Designing a minibinder against an acetyltransferase

How does one protein grip a surface that is greasy, charged and polar at once? On this acetyltransferase, loops present leucines, a tryptophan and backbone groups, while helices and strands bring both basic and acidic side chains. A binder must cover the hydrophobic parts and repay the polar ones for the water it displaces.

The target sequence is: MAKLEQPVLALSSGLELRPWRASDADSLVTAGQDPAIRQWNLLVVASAAEAGKRIERMHERWQNEQSAIWAIAHPDGGQAVGLIGLGDIDLAGGSAEILYWVLPAGRGRGVMVEATKRLSQWAFDDLGLHRLRLCHSMANPASCRVATKAGFSVEGTMRSALLHEDGWHDQHLHALVQGDI

The starting binder, 75 residues with three helices, is: MSNRELLIEIVRLIEEFEDDEEAFYREVRRRLGPEIREFFLQNGRDAGFPSPEAVMERLIASARYRYTRNGVPFQ

Folding the sequences together gives this model.
Amino acid sequence: MAKLEQPVLALSSGLELRPWRASDADSLVTAGQDPAIRQWNLLVVASAAEAGKRIERMHERWQNEQSAIWAIAHPDGGQAVGLIGLGDIDLAGGSAEILYWVLPAGRGRGVMVEATKRLSQWAFDDLGLHRLRLCHSMANPASCRVATKAGFSVEGTMRSALLHEDGWHDQHLHALVQGDI
Amino acid sequence: MSNRELLIEIVRLIEEFEDDEEAFYREVRRRLGPEIREFFLQNGRDAGFPSPEAVMERLIASARYRYTRNGVPFQ
Repeated sequence: MAKLEQPVLALSSGLELRPWRASDADSLVTAGQDPAIRQWNLLVVASAAEAGKRIERMHERWQNEQSAIWAIAHPDGGQAVGLIGLGDIDLAGGSAEILYWVLPAGRGRGVMVEATKRLSQWAFDDLGLHRLRLCHSMANPASCRVATKAGFSVEGTMRSALLHEDGWHDQHLHALVQGDI
Repeated sequence: MSNRELLIEIVRLIEEFEDDEEAFYREVRRRLGPEIREFFLQNGRDAGFPSPEAVMERLIASARYRYTRNGVPFQ
């Protein structure tokens, strides 16, 4: 990661996973205002300038091997329609966590399932990870479906794991291991 | 203050004091102490927390998890 350029990962649907760009700032501001994204993510971006600083931080964290964050976009200069990435990267232990959100323009066509599968394969084959996890609130069935359709297996329920606007939520823990596909 | 607003304020302090944990805790207590105490009195005892300090630590842990998981801080 520190010596690698962040790659572009093609999706079979014609979309791609690409590095975030300064020109994506407005998409990030829009995401911070989207009710569905706000419901499950604590994303706060009030201005394009603030979005630009966050995009710079994504690149710094790639260099520091702390996270790996892609925009989901149409090729040829298309705007970002979502975010997917790896957080909590442990290269020595061979693990990371999948994280994502999607704007309305990217919803409804299996885009996140496809993106999750593609990123998982890159994480295993190119980054050398062995295990990926995906956690979501039990009240979020859309995220459960993404995990299940991407081939992740349920490992358990973490009780009262995360505070949301309406109180503490239980979370599902899903995992994908090298060789599961 | 809502749960979301409280978590956002903690995330802002995580970012502001990223390299100074002592200052971070001092400012959480100073800026958010009354809100954390109110949260404890309204919610925390019934949820089994023994003190406002225990609630504070759990809120900080929740904010840190979200800060590190989004790839873009809550900001």

Every structure and outcome here is a computer model's judgment of the interface, and none is a laboratory measurement. Each candidate is built from, and compared with, the parent sequence, meaning the best design so far. Edits always refer to the binder.

1. What happens when Arg4Gln in helix 1 is paired with Arg58Trp in helix 3? The predicted effect is strongly negative. In the parent sequence, Arg4 hydrogen-bonds to the backbone of target Asn41 and Leu43, while Arg58 bonds to the backbone of target Ser160 and rests against Trp168. The candidate cannot be placed reliably on the target. Losing these anchors may be why, but we cannot apportion the blame.

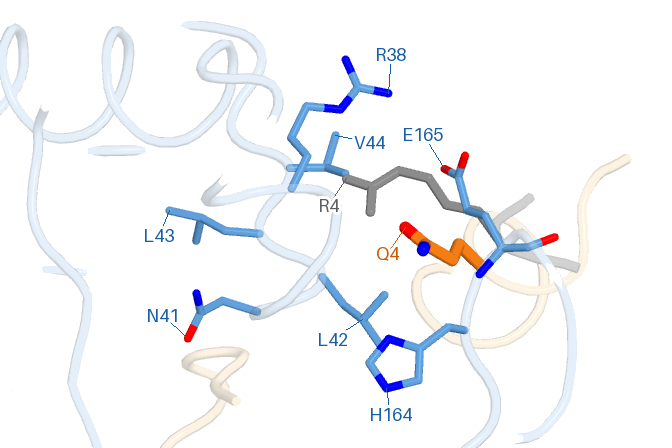
Arg4Gln near target Arg38, Asn41 and Leu43, with the old side chain gray, the new one orange and target residues blue. Dashes in these pictures mark polar contacts in a single prediction; the text follows the consensus of the predictions, so the two can differ.

2. Does Phe74Leu, in the binder's tail, make a difference? The predicted effect is neutral. Phe74 only grazes target Asn41, and leucine finds no lasting partner, so there seems little to lose. The binder shifts position, but the parent sequence stays.

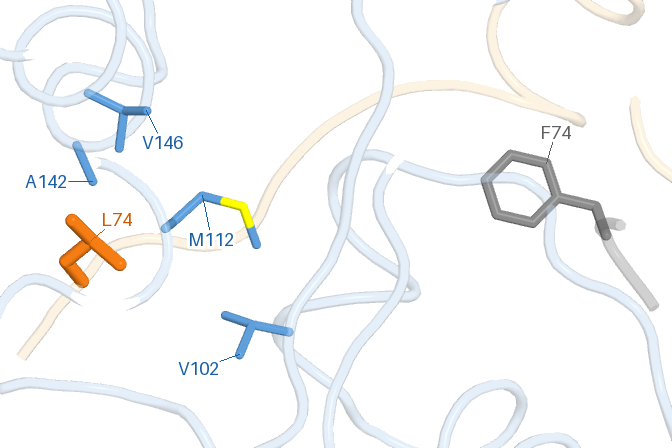
Phe74Leu, with the old binder laid onto the new pose and target Val102, Met112, Ala142 and Val146 drawn.

3. How about Asn3Tyr, at the start of helix 1? This is computed to be highly unfavorable. Asn3 nestles against target Leu163 and Glu165 and hydrogen-bonds to the backbone of His164 and Glu165. With tyrosine, no dependable binding arrangement emerges. A compact amide can donate and accept bonds close to its own helix, a geometry that a large ring probably cannot reproduce.

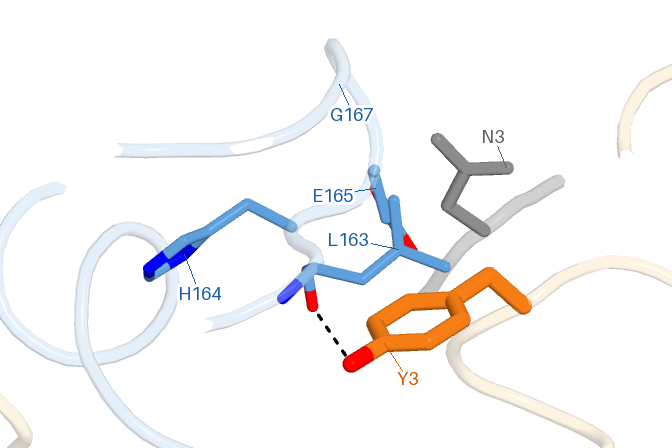
Asn3Tyr beside target Leu163, His164 and Glu165.

4. What follows from Arg69Met in helix 3? The edit is computed to be favorable. Arg69 forms salt bridges with target Asp88 and Glu97, but also sits near the positive Arg133 and against the hydrophobic Leu99. Methionine lies against target Gly87, Glu97 and Leu99, and binder Leu7 gains contact with target Leu42. A flexible, neutral chain plausibly avoids both repulsion and the cost of stripping water from a charge. Met69 enters the parent sequence.

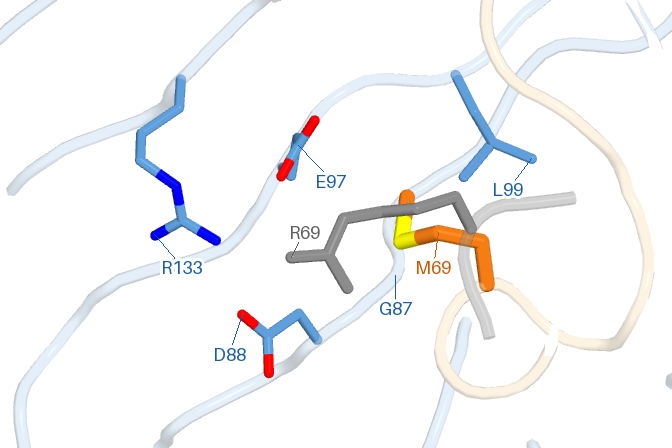
Arg69Met among target Gly87, Asp88, Glu97, Leu99 and Arg133.

5. Suppose we reverse a charge in helix 1 with Arg4Glu? The predicted effect is negative. Arg4, despite lying near the like-charged target Arg38, bonds to the backbone of Arg38, Asn41 and Leu43. Glutamate cannot donate those bonds, and as the binder shifts it ends up against another acid, target Glu165. In this setting it seems to exchange one repulsion for another while giving up useful contacts.

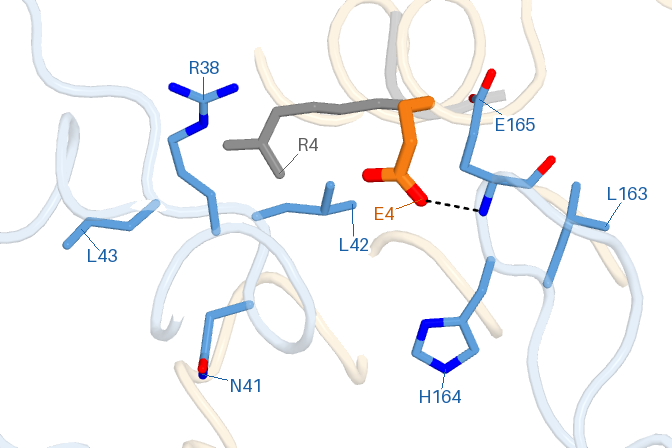
Arg4Glu with target Arg38, Asn41, Leu43 and Glu165.

6. And Arg58His, in helix 3? Here the predicted effect is sharply negative. Histidine still meets target Trp168, but the bond to the Ser160 backbone disappears, as does the one from binder Ser62 to the backbone of target Leu163. Touching the tryptophan is apparently insufficient, and arginine's long reach to a backbone acceptor may be what counts.

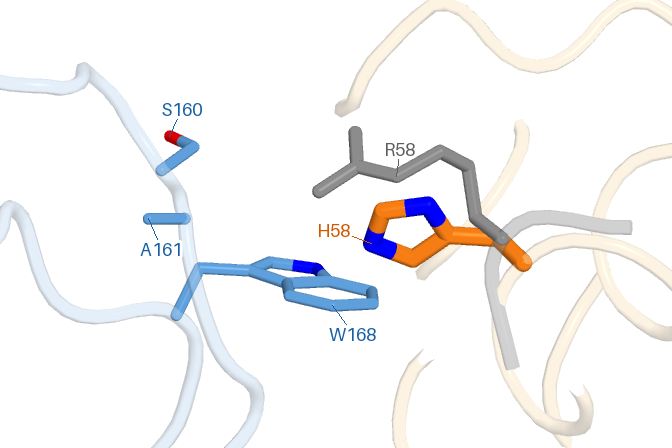
Arg58His beside target Ser160, Ala161 and Trp168.

7. How does Tyr67Arg in helix 3 fare alongside Phe74Ile in the tail? The pair is computed to be unfavorable. Tyr67 leans on and hydrogen-bonds to target Arg57, whereas arginine sets one positive charge beside another. Phe74, which in this parent sequence lies on target Glu97 and Leu99, becomes an isoleucine that merely brushes Trp40. Either change could be responsible.

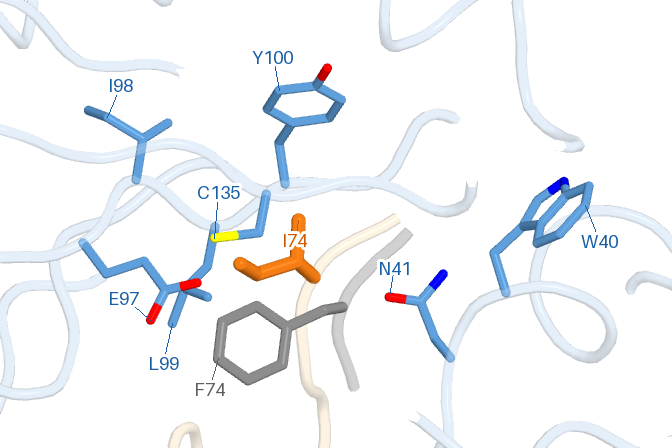
Phe74Ile with target Trp40, Glu97 and Leu99.

8. What if Asn3Tyr in helix 1 comes with Thr68Ile in helix 3? The predicted effect is negative by a wide margin. Asn3 holds the backbone of target His164 and Glu165, and Thr68 touches target Asp88 and bonds through its own backbone to Arg61. The edited binder has no trustworthy placement. Tyr3 alone did the same earlier, so we learn little about isoleucine.

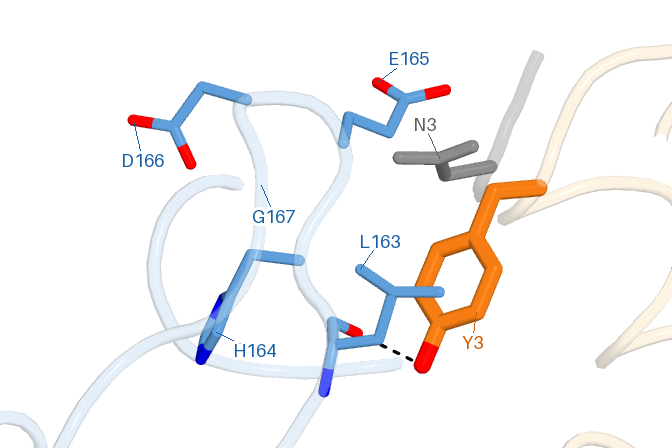
Asn3Tyr near target Leu163, His164, Glu165 and Asp166.

9. Where do Ser62Leu, Tyr65Lys and Thr68Asp, all in helix 3, take us? Together they are computed to be unfavorable. Leu62 reaches target Trp168 but lacks the hydroxyl that bonded to the Leu163 backbone. Lys65 forms a salt bridge with target Glu97, whereas tyrosine both hydrogen-bonded to that acid and covered Leu162. Asp68 keeps the backbone bond to target Arg61 but leaves Asp88. The new contacts seem not to repay the losses, though no edit is isolated.

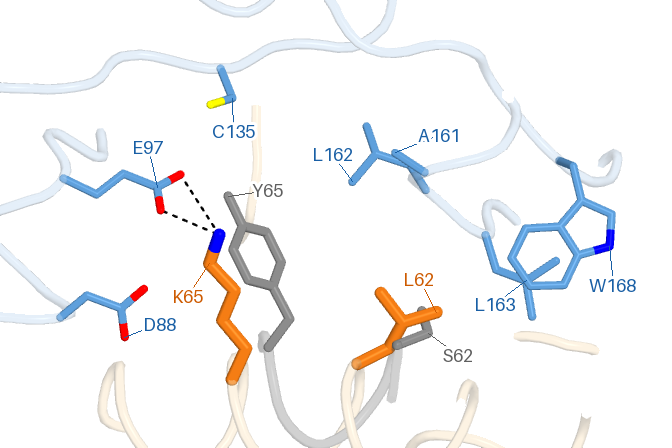
Tyr65Lys and Ser62Leu with target Glu97, Leu162, Leu163 and Trp168.

10. What does Arg58Tyr do in helix 3? Its predicted effect is negative. Tyrosine both presses against and hydrogen-bonds to target Leu163 and Trp168, yet the Ser160 bond is gone. Binder Leu7 and Ser62 also lose target Leu163, and binder Tyr65 loses Leu162. A residue can look well connected while its neighbors pay for it.

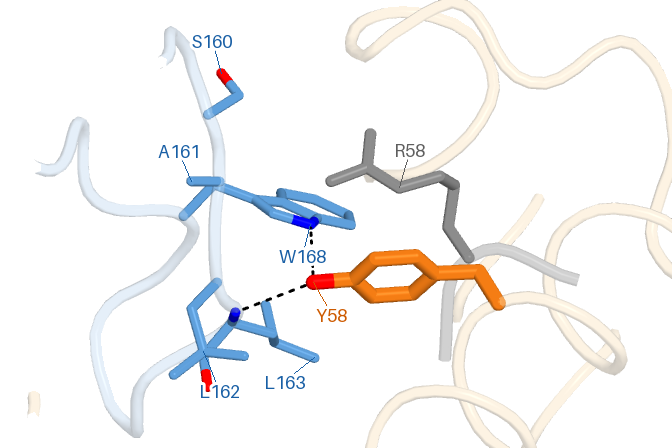
Arg58Tyr with target Ser160, Leu163 and Trp168.

11. What comes of Val72Gly, in the loop after helix 3? The predicted effect is positive. Valine sits against target Leu83 and Leu99, while glycine only skims Arg54. Elsewhere, binder Glu15 gains a salt bridge to target Arg57 as binder Tyr67 loses its bond there, and binder Phe49 meets target Trp168. The local contacts do not explain the gain, though a more flexible tail may let the rest settle. Gly72 is carried forward.

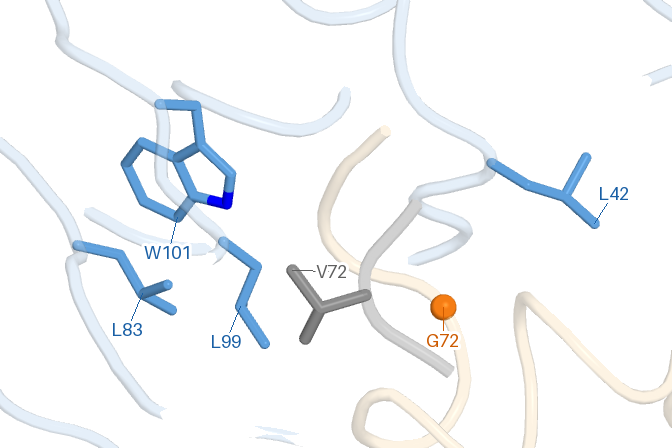
Val72Gly with target Leu42, Leu83, Leu99 and Trp101.

12. Now consider Arg66Tyr in helix 3, with Pro73Tyr and Phe74Leu in the tail: what do you expect? This candidate is computed to be favorable. Tyr66 preserves arginine's contacts with target Leu42 and Leu162 and its bond to the Leu163 backbone, without bringing a charge between leucines. Tyr73 rests on target Arg54, where proline only grazed Leu42, and the previously unengaged position 74 lightly touches Val44 and Arg54. Credit cannot be divided, and all three edits join the parent sequence.

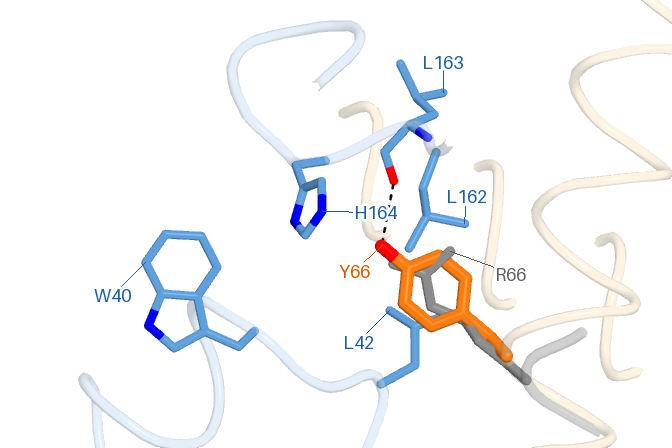
Arg66Tyr among target Leu42, Leu162, Leu163 and His164.

13. What is the result of Arg58His and Asn70Leu in helix 3, plus Gly72His just beyond it? The predicted effect is negative. His58 again keeps target Trp168 and forfeits Ser160. Leu70 gives up asparagine's bond to the backbone of target Leu42 and lies against Asn41 and Leu99. His72 picks up a bond to that backbone and touches Leu42 and Leu43. His58 is a reasonable suspect from its earlier showing, but the other edits may matter too.

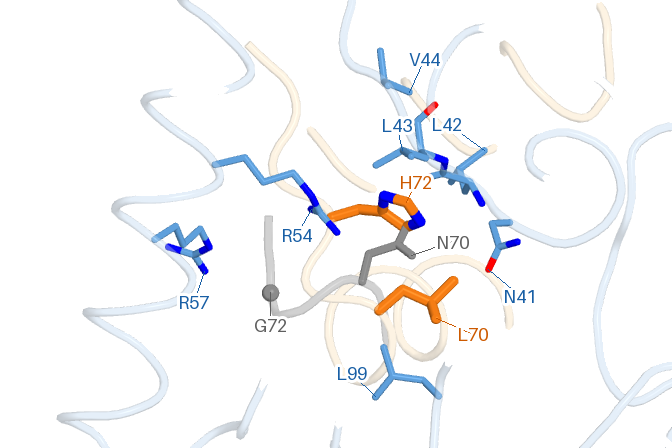
Asn70Leu and Gly72His with target Asn41, Leu42, Leu43 and Leu99.

14. How does the binder respond to Asn3Met in helix 1 and Tyr67Asp in helix 3? The combination is computed to be very unfavorable. Met3 retains contact with target Leu163 and Glu165 but loses the hydrogen bonds to that loop. Asp67 forms a salt bridge with target Arg61, where tyrosine had only slight contact with Arg57. The binder moves, and its Phe39 leaves target Leu163. This fits a need for the amide at position 3, although Asp67 may share the blame.

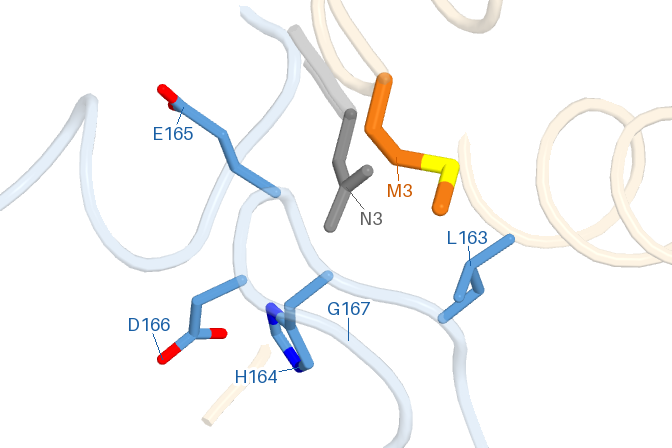
Asn3Met beside target Leu163, His164 and Glu165.

15. What about Arg4Glu in the present parent sequence, together with Arg37Glu in helix 2? The predicted effect is positive. Glu4 surrenders arginine's bonds to the backbone of target Asn41 and Leu43, but this time forms a salt bridge with Arg38 while touching Leu42 and Glu165. Position 37 has no persistent target contact before or after. Binder Glu18 and Tyr67 engage target Arg61, and binder Tyr66 bonds to His164. Glu4 was unfavorable earlier, so the intervening edits, Glu37 or both presumably change what it can do. Both glutamates are kept.

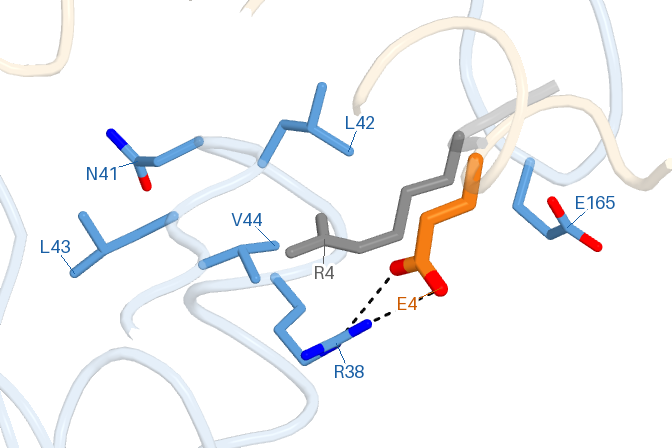
Arg4Glu with target Arg38, Leu42 and Glu165.

16. What should we expect of Glu4Asp in helix 1, with Arg58Gln and Asn70Phe in helix 3? They are computed to be strongly unfavorable. The shorter Asp4 misses target Arg38 and sits near the like-charged Glu165. Gln58 touches target Trp168 without bonding to Ser160. Phe70 trades asparagine's bonds to the backbone of target Asn41 and Leu42 for contact with Leu99. The binder shifts, and any of these losses could contribute.

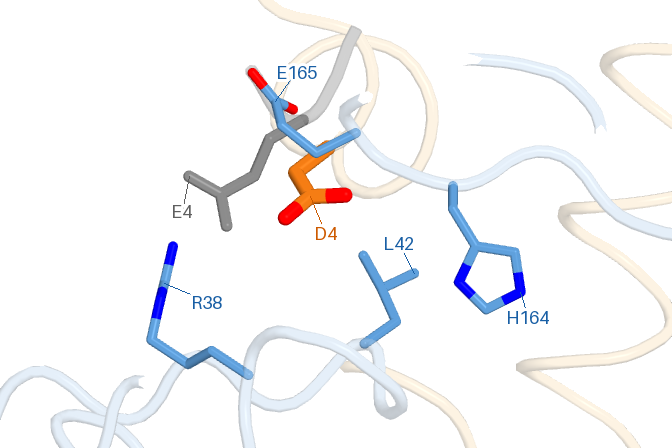
Glu4Asp with target Arg38, Leu42 and Glu165.

17. What do Tyr66Phe and Asn70Gln, both in helix 3, bring? The predicted effect is essentially nil. Phe66 loses the hydrogen bonds to target Leu163 and His164 but still lies against Asn41, Leu42 and Leu162. Gln70 keeps the bonds to the backbone of target Asn41 and Leu42. The ring and the amide may be the useful features, unless opposing effects cancel. The parent sequence is retained.

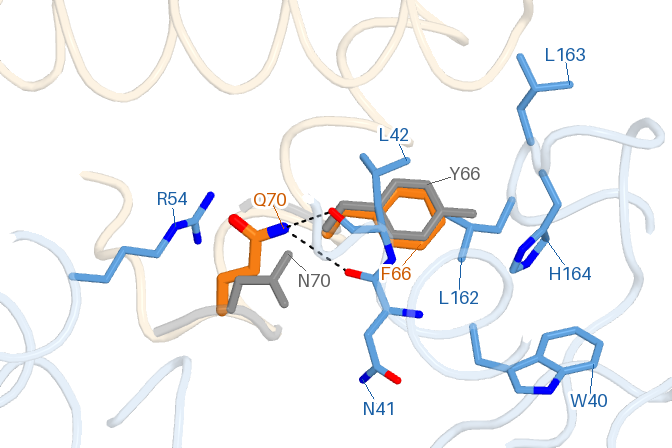
Tyr66Phe and Asn70Gln with target Asn41, Leu42, Leu162 and His164.

The best design overall is candidate 15, carrying Arg4Glu, Arg37Glu, Arg66Tyr, Arg69Met, Val72Gly, Pro73Tyr and Phe74Leu. It is computed to be far more favorable than the start, with a confidently modelled interface.

Its sequence is: MSNEELLIEIVRLIEEFEDDEEAFYREVRRRLGPEIEEFFLQNGRDAGFPSPEAVMERLIASARYYYTMNGGYLQ

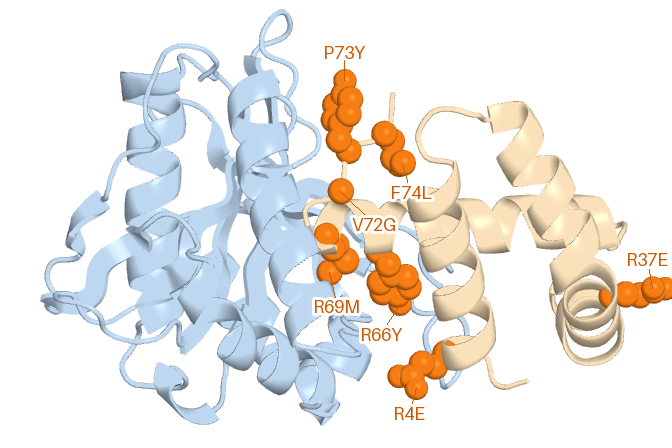
The whole final complex, with the target pale blue, the binder pale orange and side chains that differ from the start as orange spheres.

So what does this target want? The predictions favor a binder that grips the target loop from Ser160 to Trp168 through its backbone. That calls for a compact amide at binder position 3 and arginine at 58, supported by the hydroxyl of Ser62. Binder Leu7 and Phe39 cover target Leu163, Ile8 covers target Leu42 and Val44, and Tyr65 spans target Glu97 and Leu162.

The favored designs also place an aromatic ring at binder position 66, between target Leu42 and Leu162, and an amide at 70 for the backbone of target Asn41 and Leu42, though both were tested only in combinations. Single edits support methionine over arginine at 69 and glycine over valine at 72. Glutamate at 4 appears to suit the site when it can pair with target Arg38.

The predictions argue against replacing Asn3 or Arg58, leaving an acid beside target Glu165 without a positive partner, and giving up hydrogen bonds to the target's backbone merely to add hydrophobic contact.